Researcher: Which surface of this acyl carrier protein from Eubacteriales does our nanobody cover?

The target: MDPQKNDLTEQEELKILGEILEAYIDTPIEKDAFLISDLGLDSFLIVYFISEVDDRFGVTIEMPEHVEYMTVQDVLDQLNQKN

The starting nanobody: QVQLQESGGGLVQAGGSLRLSCAASGRTFDILAMGWYRQAPGKEREFVATISWRRVMIYADSVKGRFTISRDNAKNTVYLQMNSLKPEDTAVYYCAAGILTGSGPRISPQGFERYWGQGTQVTVSS

The predicted pose of the binder on its target:
């Protein structure tokens, strides 16, 4: 049973983020992982990832001042604020 | 196969402005993002800015507030508006396009491929 987008749990959101990233990472993602240093995303993959998140969740993620410190949890936090 | 053609480089005095353009041709439907890198003499190529097909944008700290990346999806063209130029911005500027091609050549995690233009020289005199 798929939950509604606006009622998704954090675990369900994390699974969807993993599906977006599976085309270019081989391991399950952890919510405390840094996008650059832990997941190995470069600037191209980050902007692509955020665009796919917008497409799947309808949430425009605001990019931080220092993207090198951005984590999966930062994305999840914004998804939970917007529903 | 994607080809990238840059234009708009040149010589400008410090404090001046330039606008770079990069037109993509070929298999442009596969392009996920485009951007700019630069390489100064004796230095490694460094990131400047990228923009996705949904206009999600990232800038290097050194250019934030001075440079603006934009794109025209109908023309498969990206632009870099460079304002308040400094001598430290002197470099060859390379356009790049990112494509996710499954098991193609790898420049980053699995299946991602990056194409490069030939570069355009930007020289900022003091």
């Amino acid at each position: 049973m798929d939950p509604q987008k606006n009622d998704l749990t954090e675990q369900e959101e994390l699974k969807i983020l993993g599906e977006i990233l599976e085309a270019y990472i081989d391991t399950p993602i952890e919510k405390d992982a840094f996008l650059i240093s832990d997941l190995g995303l470069d600037s191209f993959l980050i902007v692509y990832f955020i665009s796919e998140v917008d497409d799947r969740f309808g949430v425009t993620i605001e990019m931080p001042e220092h993207v090198e410190y951005m984590t999966v949890q930062d994305v999840l936090d914004q998804l939970n604020q917007k529903n | 196969q994607v080809q990238l053609q840059e234009s708009g480089g040149g010589l400008v005095q410090a404090g001046g402005s330039l606008r770079l353009s990069c037109a993509a041709s070929g298999r442009t439907f596969d392009i996920l993002a485009m951007g700019w890198y630069r390489q100064a003499p004796g230095k490694e190529r460094e990131f400047v800015a990228t923009i996705s097909w949904r206009r999600v944008m990232i800038y290097a700290d050194s250019v934030k507030g001075r440079f603006t990346i934009s794109r025209d999806n109908a023309k498969n063209t990206v632009y870099l508006q460079m304002n308040s130029l400094k001598p430290e911005d002197t470099a060859v500027y390379y356009c790049a396009a990112g494509i996710l091609t499954g098991s193609g050549p790898r420049i980053s995690p699995q299946g991602f491929e990056r194409y490069w233009g030939q570069g355009t020289q930007v020289t900022v005199s003091s």

Modeller: A largely helical face, with exposed hydrophobic side chains bordered by acidic ones. Every structure here is modelled, and every verdict on binding is a prediction drawn from those models, not a measurement. Numbering runs sequentially along each chain, without an antibody scheme.

Researcher: Each step is compared with the reference, the best design so far. What does S52G in CDR2 do?

Modeller: It is predicted to bind more weakly. S52 rests against target V47 and hydrogen-bonds to target S51. Glycine has no side chain for either job, which may be why the variant has no reliable pose.

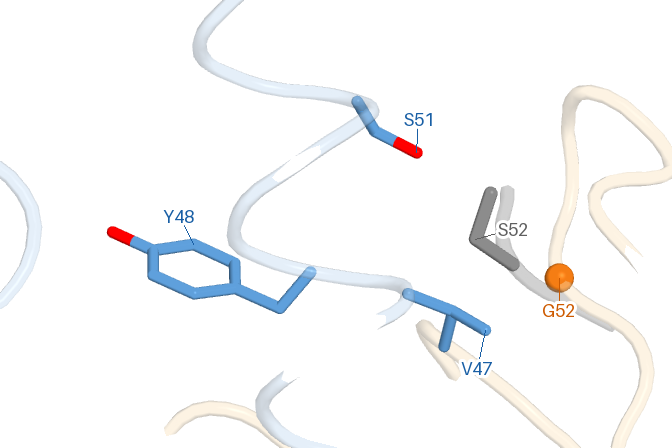
S52G beside target V47, Y48 and S51, with the old residue gray, the new orange and the target's blue. Here and below, any dashes link polar atoms that lie close in one sampled model; some don't hold up in repeat predictions, and the text doesn't count them.

Researcher: And L100F, in CDR3?

Modeller: A poorer predicted binder. L100 touches target A23 and Y24. The bulkier ring may fit badly there, but the complex cannot be placed with confidence.

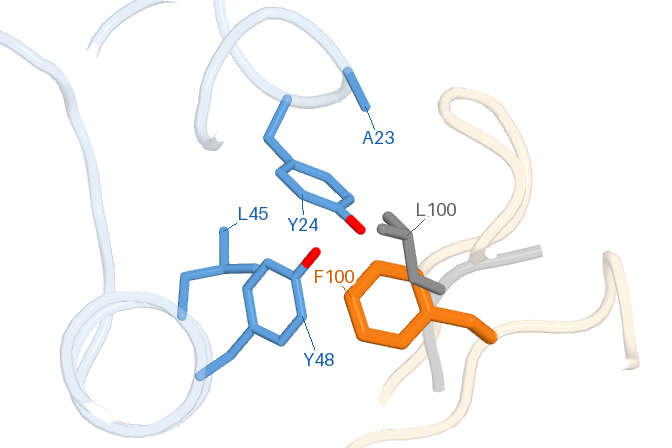
L100F with target A23, Y24, L45 and Y48.

Researcher: What about F112L, in the same loop?

Modeller: Predicted binding is about the same, so F112 stays. Both side chains contact target F44 and L45, suggesting that an aromatic ring is not essential here.

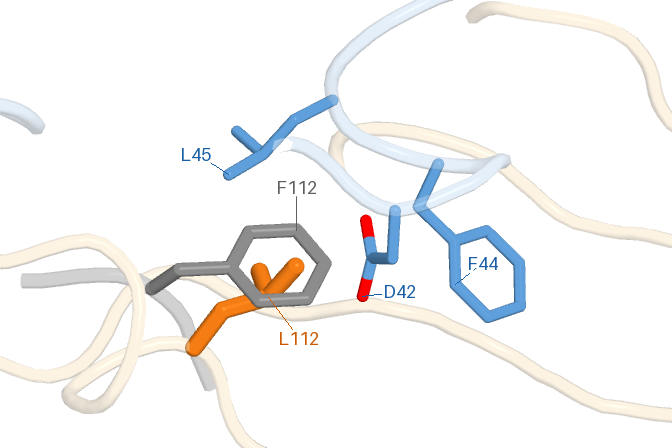
F112L with target D42, F44 and L45.

Researcher: A97L, near the start of CDR3?

Modeller: This variant is predicted to bind far more weakly. A97 only grazes target F44, and leucine yields no trustworthy pose, so the contacts leave the cause open.

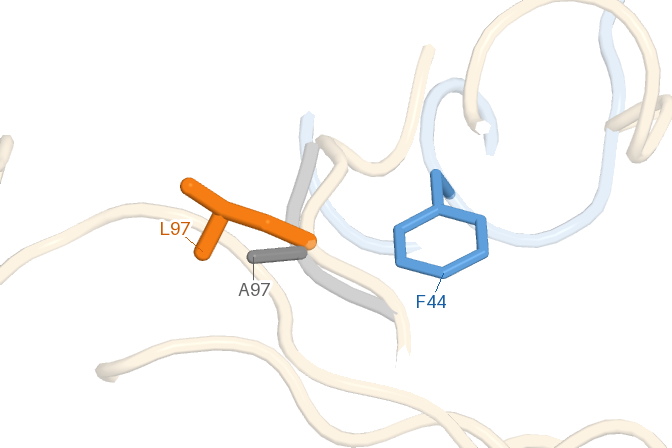
A97L overlaid on the reference pose, near target F44.

Researcher: And next door, G98L?

Modeller: It is predicted to bind more tightly and becomes the reference. Glycine hardly reaches target F44, whereas leucine lies against target F44, L45 and Y48, probably burying more hydrophobic surface. Binder F112 also gains target A23, Y24 and Y48, while binder A33 loses target F44, and binder L100 and P109 lose target Y24.

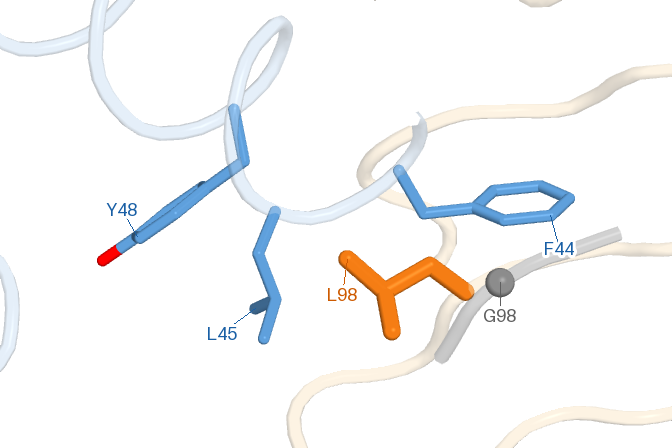
G98L with target F44, L45 and Y48.

Researcher: With L98 carried forward, how does S52R fare?

Modeller: It is a far poorer predicted binder, with no dependable pose. A long, charged side chain probably cannot fit where serine meets target V47 and S51.

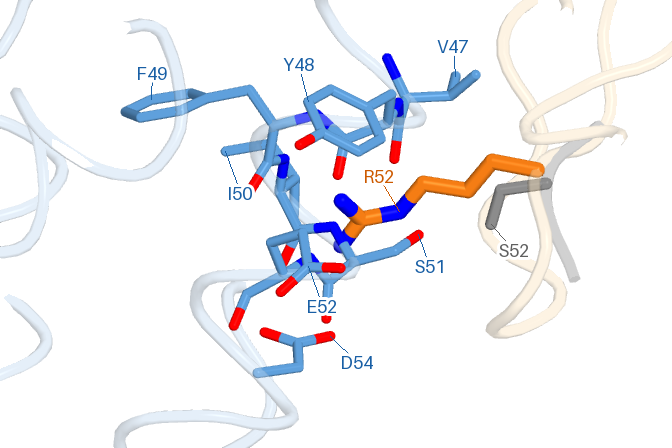
S52R overlaid on the reference pose, near target V47, Y48 and S51.

Researcher: What happens with A97W?

Modeller: The nanobody is predicted to bind more weakly. Like alanine, tryptophan only skims target F44, but binder R106 now approaches target R56, a possible repulsion. The smaller leucine costs more in its step, so bulk alone is no explanation.

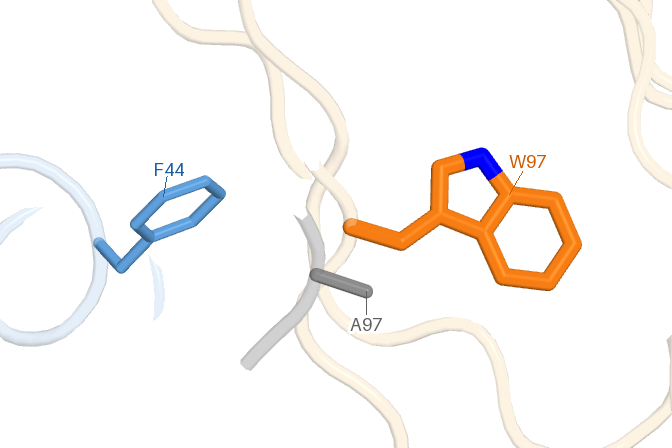
A97W with target F44.

Researcher: And S52Q?

Modeller: Predicted to bind much more weakly, and its placement is uncertain. Glutamine can hydrogen-bond, but is presumably too long to reproduce serine's bond to target S51.

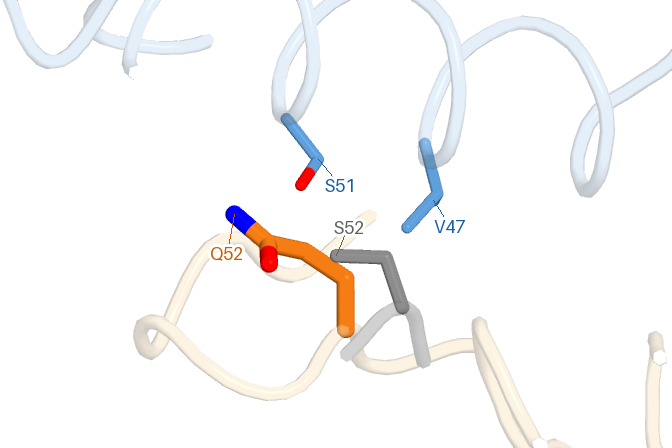
S52Q with target V47 and S51.

Researcher: Further along CDR2, what does R54Y do?

Modeller: It makes a far poorer predicted binder. R54 touches target S51 and forms salt bridges with target D54 and D55. No reliable pose emerges with tyrosine, plausibly because a neutral ring cannot replace that charge pairing.

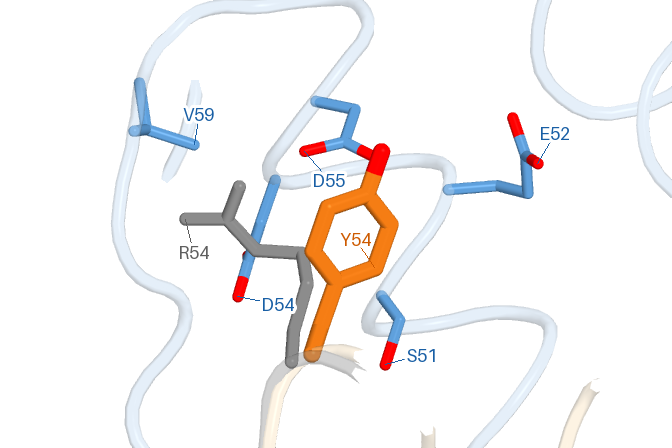
R54Y overlaid on the reference pose, near target S51, D54 and D55.

Researcher: How about S52M?

Modeller: It is predicted to bind far more weakly, without a convincing pose. Methionine could suit target V47 chemically, but lacks serine's hydroxyl for target S51. Together, the mutations here suggest a need for both small size and a hydrogen bond.

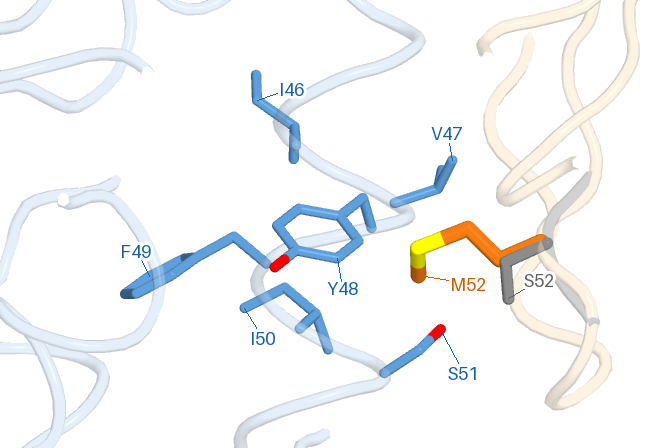
S52M overlaid on the reference pose, near target V47, I50 and S51.

Researcher: And its CDR2 neighbour, with I51H?

Modeller: A poorer predicted binder. Either residue makes only marginal contact with target V47, so the effect looks indirect. Binder R54 loses its salt bridge to target D54, and binder I58 loses target V67. That may outweigh the gains, which include hydrogen bonds to target S43 and H66.

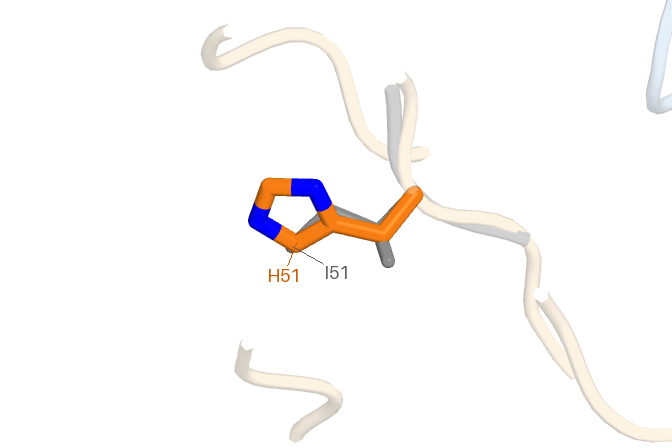
I51H, with no target residue close enough to draw.

Researcher: Back in CDR3, what about L98F?

Modeller: That variant is predicted to bind much more weakly. Phenylalanine meets target F44, L45 and Y48 just as leucine does. Binder F112 loses target L45, perhaps through crowding, but other contacts form, and the size of the drop remains unexplained.

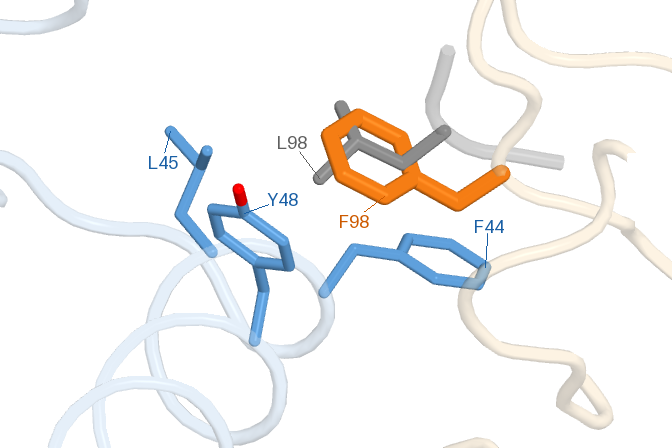
L98F with target F44, L45 and Y48.

Researcher: V56I, in CDR2?

Modeller: A better predicted binder, and the new reference. Both residues sit against target V47, I50, S51 and M63. With the partners unchanged, the extra carbon may simply fill this mostly hydrophobic patch more completely.

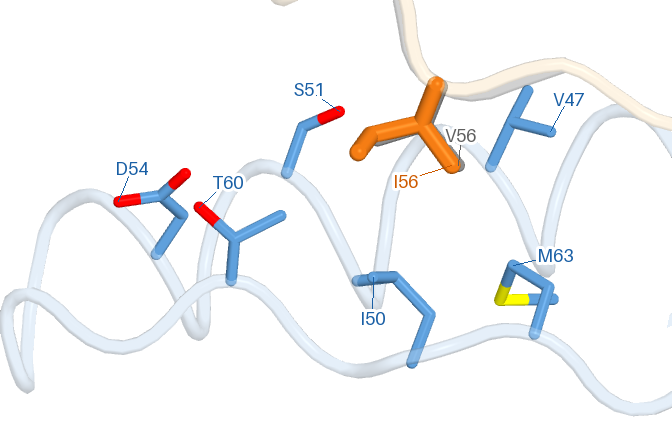
V56I with target V47, I50, S51 and M63.

Researcher: Keeping I56 and L98, what does R54E do?

Modeller: It is predicted to bind far more weakly. The salt bridges to target D54 and D55 vanish, and glutamate scarcely reaches target S51. Binder W53 also loses target Y48 and S51. This acidic edge probably repels a negative charge.

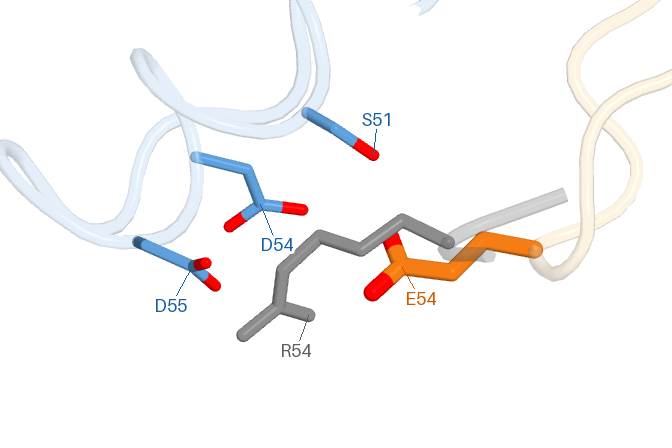
R54E with target S51, D54 and D55.

Researcher: And M34V, in CDR1?

Modeller: The result is a much poorer predicted binder. Neither residue does more than brush target F44. Hydrogen bonds to target S43 appear, but binder F47, I58 and L98 lose target F44, M63 and L45, respectively. Methionine may support the interface from within the nanobody.

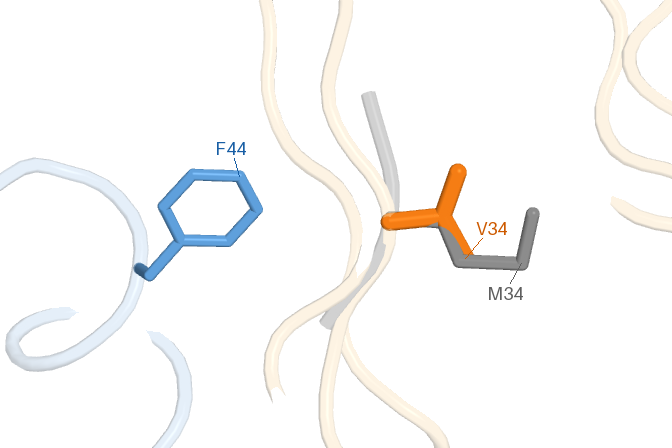
M34V with target F44.

Researcher: What about R114Y, late in CDR3?

Modeller: It is predicted to bind more tightly and takes over as the reference. Arginine forms a salt bridge with target D42. Tyrosine hydrogen-bonds to that residue and also leans on target F44, so it may better suit this boundary between polar and hydrophobic surface.

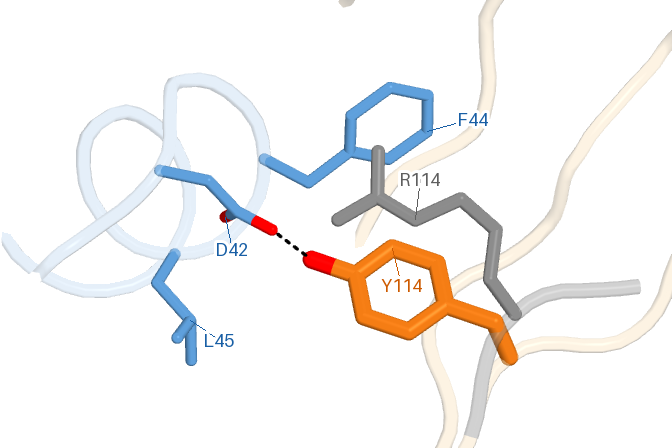
R114Y with target D42, F44 and L45.

Researcher: With Y114 in place, how does L98Q fare?

Modeller: It is a far poorer predicted binder. Of leucine's partners, target F44 and L45, glutamine keeps only the first, and binder Y114 loses its hydrogen bond to target D42. A polar amide seems ill suited to this oily patch.

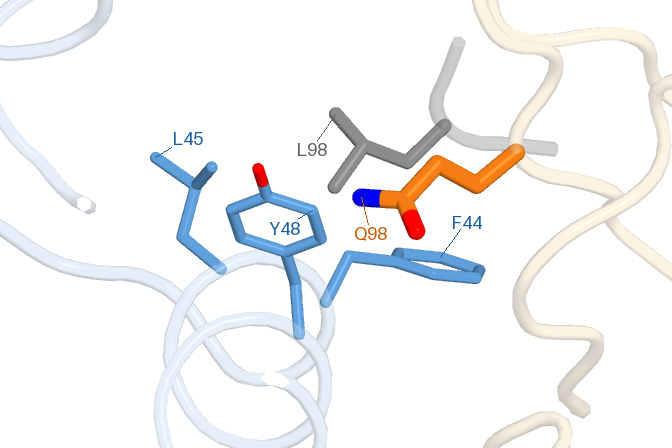
L98Q with target F44, L45 and Y48.

Researcher: And L98R?

Modeller: Predicted to bind more weakly. Arginine retains target F44 and L45 and adds a salt bridge to target D42. Those contacts may partly offset the cost of burying a charge, making the loss smaller than with glutamine.

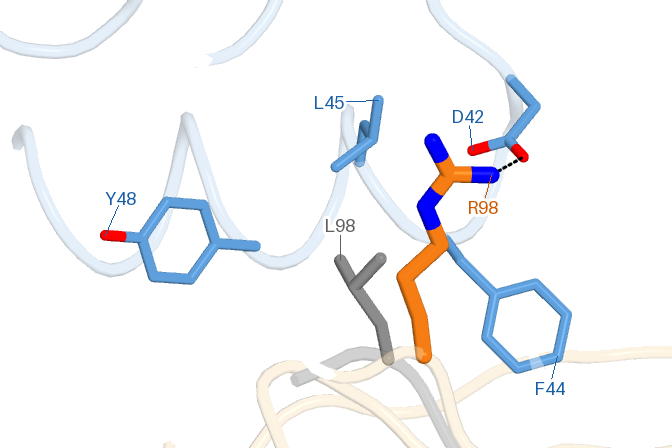
L98R with target D42, F44, L45 and Y48.

Researcher: Which design comes out best overall?

Modeller: The one carrying V56I, G98L and R114Y. It is a far better predicted binder than the start, with a confidently modelled interface.

Its sequence: QVQLQESGGGLVQAGGSLRLSCAASGRTFDILAMGWYRQAPGKEREFVATISWRRIMIYADSVKGRFTISRDNAKNTVYLQMNSLKPEDTAVYYCAALILTGSGPRISPQGFEYYWGQGTQVTVSS

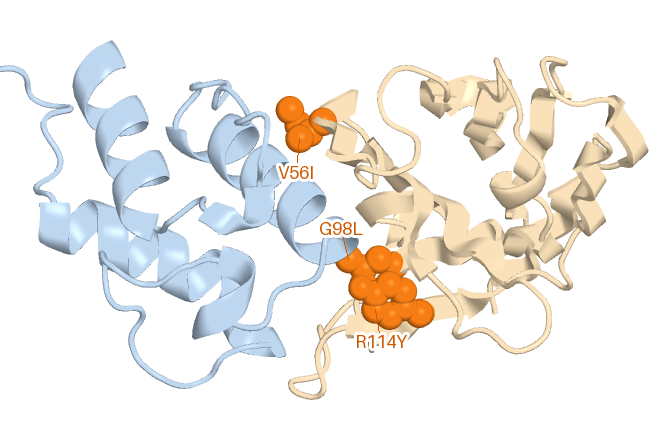
The final complex, with the target pale blue, the binder pale orange and side chains that differ from the start as orange spheres.

Researcher: So what does this target want from a binder?

Modeller: The predictions favor well-fitted hydrophobic side chains in the middle of the site. That means leucine at binder position 98 against target F44 and L45, and isoleucine at 56 against target V47, I50 and M63. Binder I58 and F112 extend this cover, though leucine does about as well at 112 in the starting design.

Around that core, they favor matched polar partners: a small serine at binder position 52 for target S51, a positive arginine at 54 for target D54 and D55, and tyrosine at 114 to reach both target D42 and F44.

In the binder, they argue against glycine or long side chains at 52, tyrosine or a negative charge at 54, phenylalanine at 98 or 100, and polar or charged residues at 98. They also favor leaving M34, I51 and A97 alone: these hardly contact the target, yet every replacement tried is predicted to bind more weakly.